An antibody Fv modelled against a Pseudomonas DUF1652 protein

The target was a DUF1652 domain-containing protein from Pseudomonas, and the sequence used may represent just one domain of it. The site was largely helical, with exposed aromatic and aliphatic side chains bordered by mostly acidic residues and a serine-containing loop.

Target sequence: MEIPYPLFKELVEDEFQGMSCHCALNQDRTATLAFRLNDPKRTAYEIPAIDFASASYWDLSLLIIDLRNHLEAVEAHASLRLSA

Starting Fv: VH: DVQLQESGPSLVKPSQTLSLTCSVTGDSILKGAWSWIRKFPGNRLEYMGYVFYGDIIDYNPSLKSRISITRDTSKNQYYLDLNSVTTEDTATYYCANAAGLYWGQGTLVTVSA VL: DIVLTQSPATLSVTPGNSVSLSCRASQSISNRLHWYQQKSHESPRLLIKYASQSMSGIPSRFSGSGSGTDFTLSINSVETEDFGMYFCQQTKTNDLTFGGGTKLEIK

Here is the predicted structure of the unmutated complex.
């Protein structure tokens, strides 16, 4: 069973609401996620080409965990630059 | 850390409903995917079903006529009901997150007259 | 339905020797194959995700390989703590099929 785009969009935008996540559907049926960082030199951060449609719910659960960890690392790096 | 714990009866009679509770601490069941898995006496594992984000539920087709998985987000618990059990349903029942990272300890349920 | 066939059903090994455990899928599942270990009186533990990606904290003697239909879990220089059940699981579809398991036991 394929994951419908509206479901994927709702899940990721709600999960990352605190980072102003916006999910957009690409023409090749992948998704791009855009986030707003705490870095005045970068007003957006993008993760392109997410293949949500072929994911099982198991895959999607792990993807969300991996995304959270990655974004936390990115924000930590941006905060260090702001403090300098 | 995330912890899962199964609770419920250890003995159920044939034709009755097996009802189990999974209590989750350290994470909210509103997000993610939460599953029931059982291990038969011959060491075979079977995915029974799961609830995924909100109320999306997917069941193993072999169980679809007899299984119900529900949740209570205020208690951070989700539940298994398996109707019309037979001795073939004797197994150790686990709750786990769907990514397979966190498992309960398992509870043995014996179905016998 | 995707069927995962694990072989052998039981594998007897002397500690220090190396072994390979097989999992074969009835149709291609690309890399969506995961390996679990379950020791006596414990819950399953995820060892390898996506055929070859070791989970954090897993000893380096465990490795996975394969794609498509044929997958292998290798254990180099088996330790006494490694004895137990090993399961593969596919996640290409939402029925999340498990293999029948391989029991690794002391020879």
């Amino acid at each position: 069973m394929e994951i419908p785009y509206p479901l994927f969009k709702e899940l990721v935008e709600d999960e990352f609401q605190g980072m102003s996540c916006h999910c957009a559907l690409n023409q090749d049926r992948t998704a791009t996620l855009a986030f707003r960082l705490n870095d005045p030199k970068r007003t957006a951060y993008e993760i392109p080409a997410i293949d949500f449609a072929s994911a099982s719910y198991w895959d999607l659960s792990l993807l969300i965990i991996d995304l959270r960890n990655h974004l936390e690392a990115v924000e930590a790096h941006a905060s260090l630059r702001l403090s300098a | 850390d995330v912890q899962l714990q199964e609770s419920g009866p250890s003995l159920v009679k044939p034709s009755q409903t097996l009802s189990l509770t999974c209590s989750v601490t350290g994470d909210s069941i509103l997000k993610g995917a939460w599953s029931w898995i059982r291990k038969f006496p011959g060491n075979r594992l079977e995915y029974m079903g799961y609830v995924f984000y909100g109320d999306i539920i997917d069941y193993n087709p072999s169980l679809k006529s007899r299984i119900s998985i529900t949740r209570d987000t205020s208690k951070n618990q989700y539940y298994l009901d398996l109707n019309s059990v037979t001795t073939e349903d004797t197994a150790t029942y686990y709750c786990a997150n769907a990514a397979g990272l966190y498992w309960g300890q398992g509870t043995l349920v014996t179905v016998s007259a | 339905d995707i069927v995962l066939t694990q072989s052998p059903a039981t594998l007897s090994v002397t500690p220090g020797n190396s072994v390979s455990l097989s999992c074969r899928a009835s149709q291609s599942i690309s890399n969506r194959l995961h390996w679990y270990q379950q020791k006596s009186h414990e819950s399953p533990r995820l060892l390898i995700k996506y055929a070859s990606q070791s989970m954090s904290g897993i000893p380096s003697r465990f490795s996975g390989s394969g794609s498509g239909t044929d997958f292998t879990l290798s254990i180099n220089s088996v330790e006494t703590e490694d004895f137990g059940m090993y399961f593969c699981q596919q996640t290409k579809t939402n029925d999340l099929t498990f293999g029948g398991g391989t029991k690794l036991e002391i020879k």

Residues are numbered sequentially along each chain, without an antibody numbering scheme. All structures and effects on binding were computed, and none was measured.

In the starting model, heavy-chain CDR-H2 lay against target L7, L11, Y57, L60 and I64, while CDR-H3 reached W58, L62 and I65. The light chain also met target W58 and made polar contacts with S54, S56, Y57, D59 and D66. Each variant was built on the best design so far, called the reference, and compared with it.

1. Heavy-chain F52G with light-chain T91I was predicted to bind far worse, and the starting design remained the reference. Heavy-chain F52 had rested against target L11, Y57 and L60, while light-chain T91 had touched W58 and hydrogen-bonded to S56 and D59. Glycine removes the aromatic ring, and isoleucine has no hydroxyl to offer a polar neighbour. Either could have been costly, but the complex could not be modelled reliably, so the new contacts were unknown.

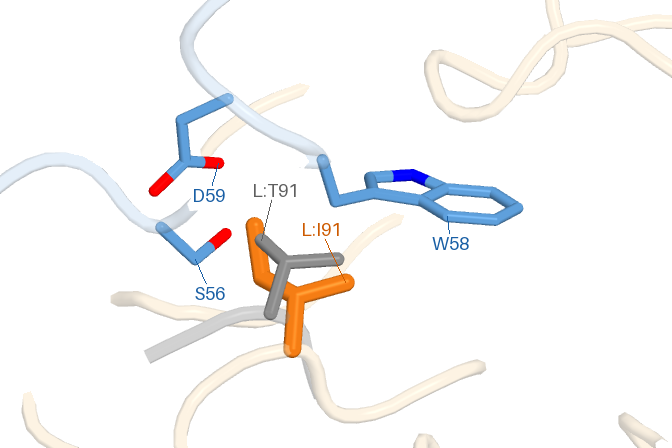
Light-chain T91I beside target S56, W58 and D59, with the old side chain gray, the new one orange and target residues blue, as in the other close-ups. Throughout, dashed lines are the polar contacts of just the one model drawn; a bond that most other predictions lack is treated as absent in the text.

2. Pairing heavy-chain Y53T with light-chain Y50R left predicted affinity about the same, and neither was kept. The threonine gave up the tyrosine's contacts with target L11 and I64. In CDR-L2, the arginine still lay against target L62 but exchanged contact with W58 and a hydrogen bond to D59 for a salt bridge with D66. The new charge pair may have offset the losses, though the two effects could not be separated.

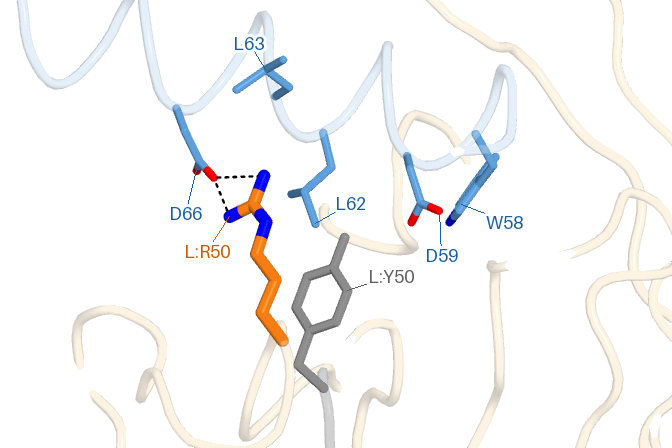
Light-chain Y50R with target W58, D59, L62, L63 and D66.

3. Light-chain L96V outperformed the reference in silico and took its place. Both leucine and valine at this CDR-L3 position touched target W58, so the differences lay elsewhere. Heavy-chain Y47 and A98 now packed against that tryptophan as light-chain H34 left it. Heavy-chain Y53 gained a hydrogen bond to target D14 but lost I64, and heavy-chain K31 lost its salt bridge with E15. The shorter side chain plausibly let the indole settle better between the two chains.

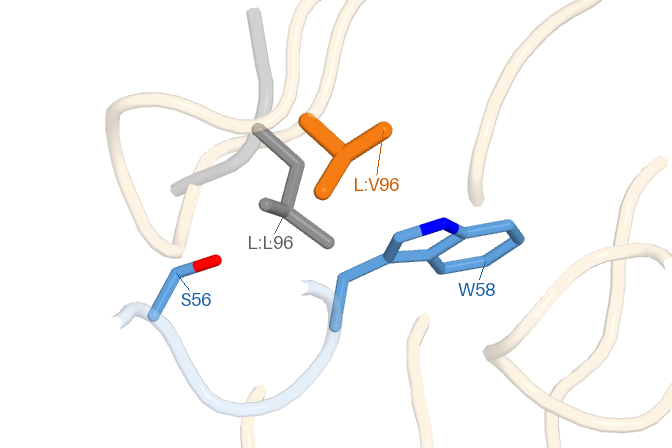
Light-chain L96V with target S56 and W58.

4. Heavy-chain Y50I and A98Y were together predicted to be neutral and were not carried forward. The isoleucine only grazed target Y57, against which the original tyrosine had lain. The new CDR-H3 tyrosine reached Y57 instead, while preserving the alanine's packing and backbone hydrogen bond with target W58. One ring may have stood in for the other.

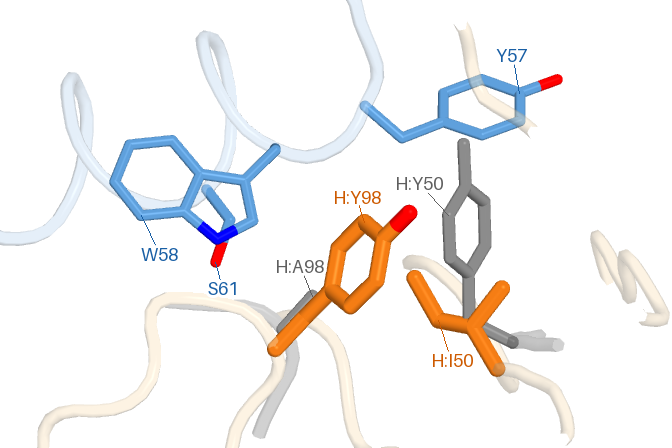
Heavy-chain A98Y and Y50I with target Y57, W58 and S61.

5. With light-chain N94V alone, predicted affinity was far lower, and the reference stood. This CDR-L3 asparagine had nestled against target S56 and Y57 and hydrogen-bonded to the Y57 backbone. No dependable arrangement of the complex emerged with valine. Its side chain cannot make that bond and branches close to the main chain, so the likely loss was a precise polar fit.

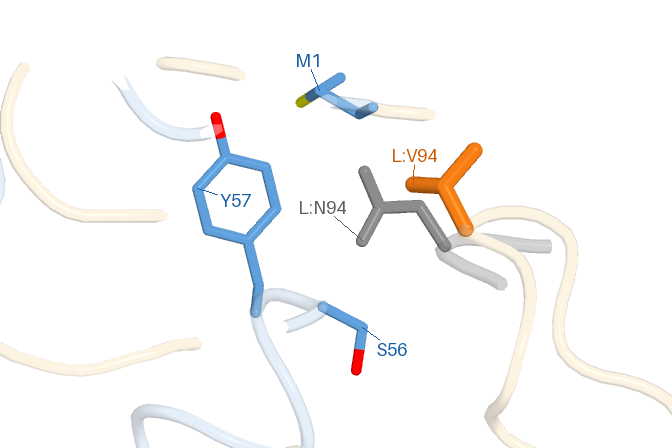
Light-chain N94V with target M1, S56 and Y57.

6. Light-chain Y50E was predicted to be deleterious and was dropped. The tyrosine had covered target L62, whereas the glutamate lost that contact and brought a negative charge close to D66. A new hydrogen bond from the heavy-chain A33 backbone to target S61 evidently did not compensate. Repulsion and lost packing would both fit the earlier, tolerated arginine, which kept L62 and paired with D66.

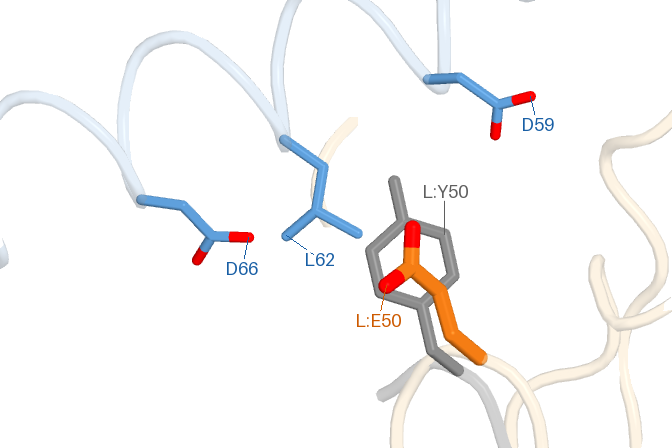
Light-chain Y50E with target D59, L62 and D66.

7. The variant carrying heavy-chain G32L and G54K was predicted to bind better and became the reference. In CDR-H1, glycine had scarcely reached target S61, but leucine fitted against S61, I64 and I65. In CDR-H2, lysine formed a salt bridge with target E10 where glycine had made no lasting contact. Heavy-chain D27 also paired with target R68, and heavy-chain K31 settled against L11 and D14, although heavy-chain F52 lost L11 and heavy-chain Y53 lost its bond to D14. Both new side chains suited their surroundings, one greasy and the other acidic, but neither was tested alone.

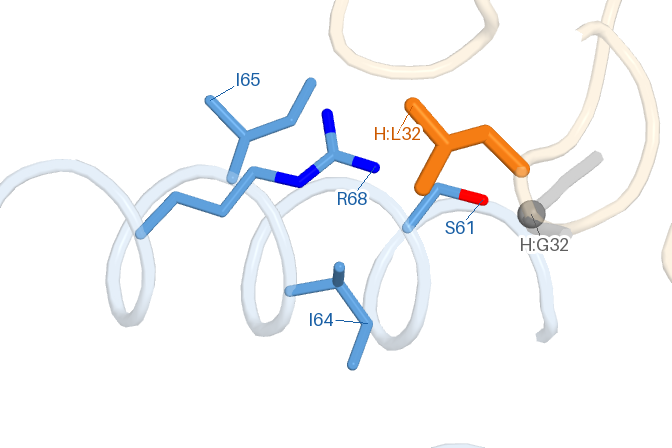
Heavy-chain G32L with target S61, I64, I65 and R68.

8. Heavy-chain Y53L underperformed in silico, so the tyrosine stayed. By now it spanned target L7, E10 and L11 and hydrogen-bonded to E10. Leucine retained only L11, and heavy-chain K31 lost contacts with target L11 and D14. A ring bearing a hydroxyl seemed to suit this partly hydrophobic, partly acidic patch. Threonine had been tolerated in variant 2, but alongside another replacement and in a background where the tyrosine did not engage E10.

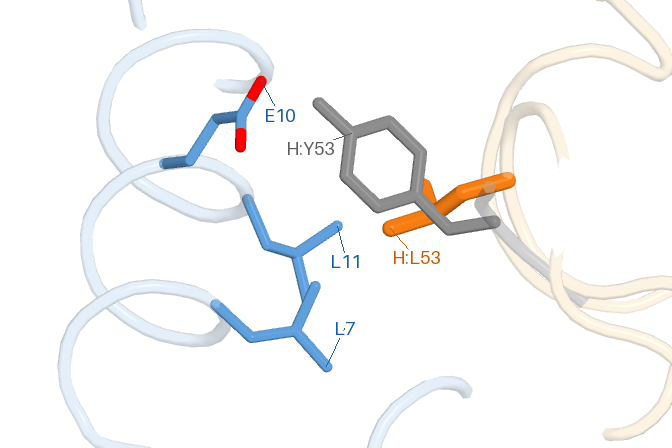
Heavy-chain Y53L with target L7, E10 and L11.

9. Heavy-chain L32I combined with light-chain Q89Y gave lower predicted affinity and was set aside. Isoleucine touched the same target residues as leucine, namely S61, I64 and I65. The CDR-L3 glutamine had lain against target W58, while the tyrosine found no consistent partner. This pointed to a poor fit for the bulkier residue near the tryptophan, though a subtler cost from the isoleucine's branching could not be excluded.

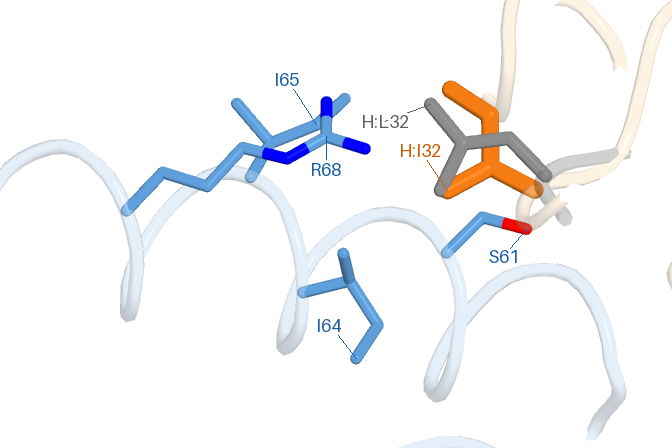
Heavy-chain L32I with target S61, I64, I65 and R68.

10. Heavy-chain D58N with light-chain R32Y was predicted to be beneficial, and both entered the reference. Heavy-chain position 58 made no persistent target contact in either form. In CDR-L1, tyrosine surrendered the arginine's salt bridge with target D59 and its bond to the S54 backbone, but kept a hydrogen bond to S54 and lay across A55 and D59. Light-chain Y50 hydrogen-bonded to target D59 as light-chain T91 ceased to, and light-chain K92 bonded to the S54 backbone. A closer fit to this loop may have outweighed the lost charge pair. Removing a negative charge from the heavy chain could also have helped against an acidic target.

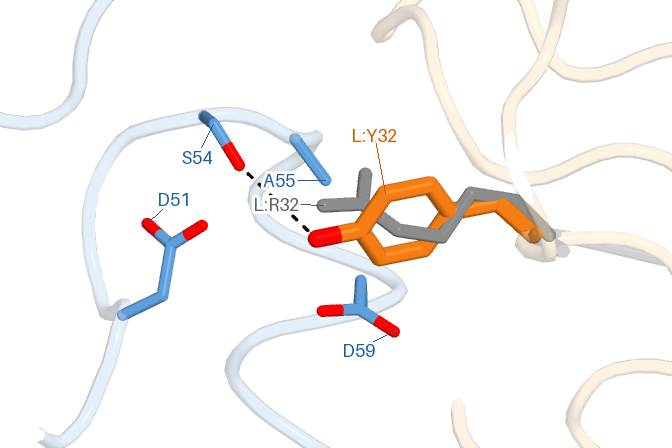
Light-chain R32Y with target D51, S54, A55 and D59.

11. For heavy-chain N97I with A98G, predicted affinity was far lower, and both were discarded. The asparagine had only brushed target W58 and I65, and isoleucine made no stable contact. Glycine lost both the alanine's packing and its backbone hydrogen bond with target W58, merely skimming S61, L62 and I65. The main-chain bond between light-chain K92 and target S56 also disappeared. Since glycine can still make backbone bonds, these losses suggested a shift in CDR-H3 or in the overall pose, which either replacement might have caused.

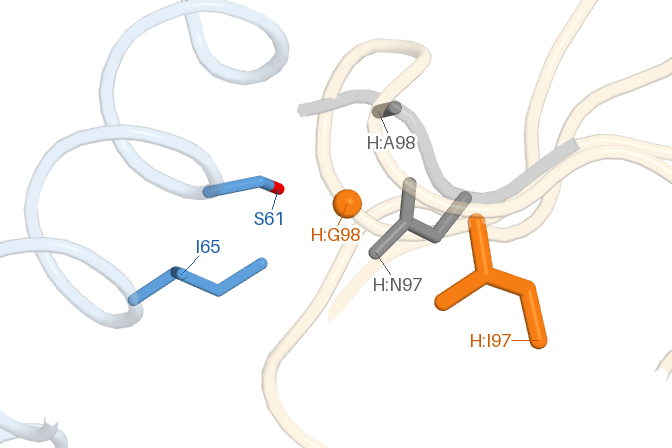
Heavy-chain A98G and N97I with target S61 and I65, the old binder laid onto the new pose.

12. Heavy-chain F52A with A98F underperformed by a wide margin in silico, leaving the reference unchanged. Alanine lost the contacts that heavy-chain F52 had made with target Y57 and L60. The new phenylalanine packed against target Y57 and W58 and kept the backbone bond, much as tyrosine had in neutral variant 4. Suspicion therefore fell on the missing CDR-H2 ring, also absent from variant 1, although its removal was never tested alone.

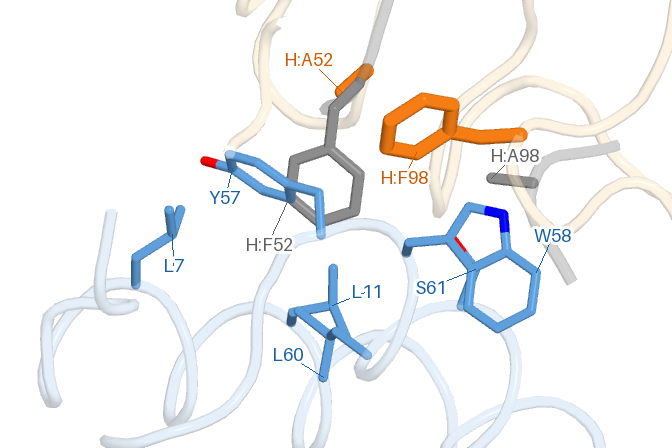
Heavy-chain A98F and F52A with target L7, L11, Y57, W58, L60 and S61.

13. Heavy-chain S35A and G100I were jointly predicted to bind worse and were not retained. Alanine touched target W58 as serine had, and isoleucine pressed against it where glycine had hardly reached. The main-chain bond from light-chain K92 to target S56 was again lost. Crowding around the tryptophan was possible, but the contacts did not clearly explain the result.

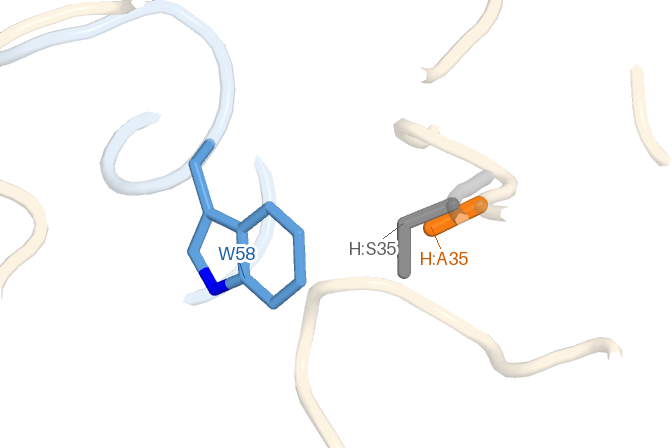
Heavy-chain S35A with target W58.

14. Heavy-chain N97E with light-chain T91P made little difference to predicted affinity, and the reference was kept. Glutamate lay against target I65, which asparagine had only brushed. Proline, lacking an amide hydrogen, lost the main-chain-to-main-chain bond with target S56, yet retained another backbone bond to that serine and the contact with W58. The threonine hydroxyl thus appeared dispensable in this background, unless the glutamate masked its loss.

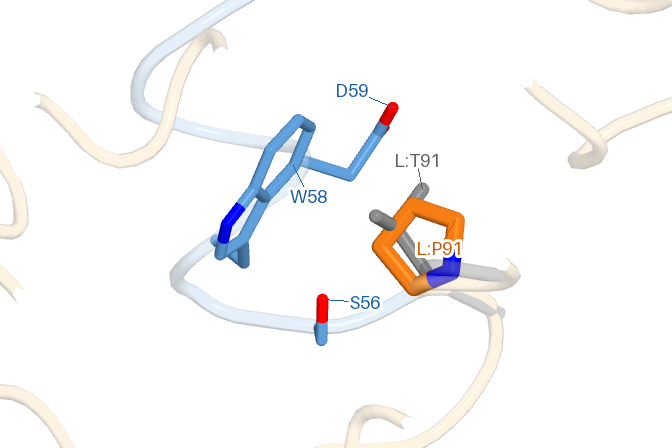
Light-chain T91P with target S56, W58 and D59.

15. Light-chain K49Y with N94L was predicted to be strongly deleterious and was not adopted. The framework lysine had lain against target L62 and formed a salt bridge with D66, while the asparagine had touched S56 and bonded to the Y57 backbone. The new side chains could supply neither that charge nor that side-chain amide, and the model could not place the Fv with any certainty. The result echoed variant 5, though losing the lysine may have contributed.

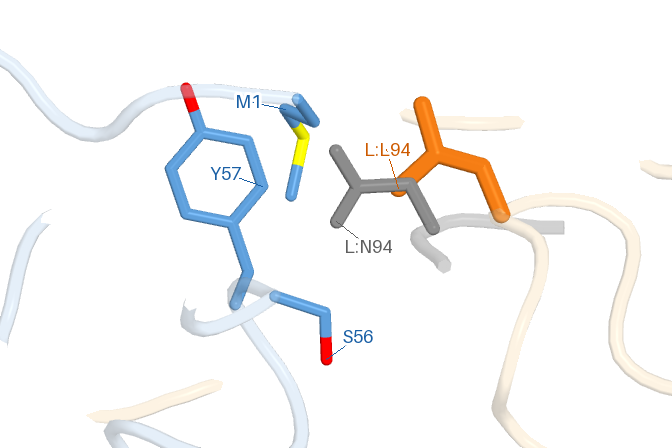
Light-chain N94L with target M1, S56 and Y57.

The best design overall was variant 10, carrying heavy-chain G32L, G54K and D58N and light-chain R32Y and L96V. It was predicted to bind far better than the start, with a confidently modelled interface.

Final Fv: VH: DVQLQESGPSLVKPSQTLSLTCSVTGDSILKLAWSWIRKFPGNRLEYMGYVFYKDIINYNPSLKSRISITRDTSKNQYYLDLNSVTTEDTATYYCANAAGLYWGQGTLVTVSA VL: DIVLTQSPATLSVTPGNSVSLSCRASQSISNYLHWYQQKSHESPRLLIKYASQSMSGIPSRFSGSGSGTDFTLSINSVETEDFGMYFCQQTKTNDVTFGGGTKLEIK

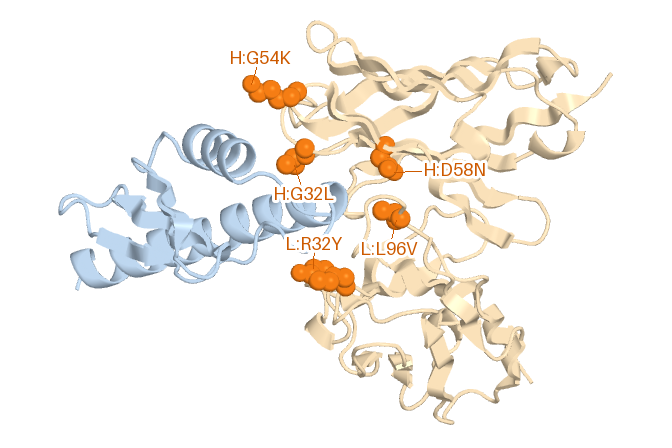
The whole final complex, with the target pale blue, the binder pale orange and side chains that differ from the start shown as orange spheres.

The predictions favored a binder that enclosed target W58 between both chains, with valine preferred to leucine at light-chain 96 and the heavy-chain A98 backbone bond intact. Extra bulk around that tryptophan brought no predicted gain. They favored asparagine at light-chain 94 for the target Y57 backbone and, on paired evidence, an aromatic ring at heavy-chain 52 over Y57 and L60 and leucine at heavy-chain 32 against I64 and I65. At the polar margins, the best model used heavy-chain Y53 and K54 for target E10, light-chain Y32 and Y50 around D59, and light-chain K49 for D66. The changes to avoid, by these predictions, were an aliphatic residue at light-chain 94, an acid facing target D66, leucine at heavy-chain 53 and, less certainly, a tiny residue at heavy-chain 52 or the pairing of isoleucine and glycine at heavy-chain 97 and 98.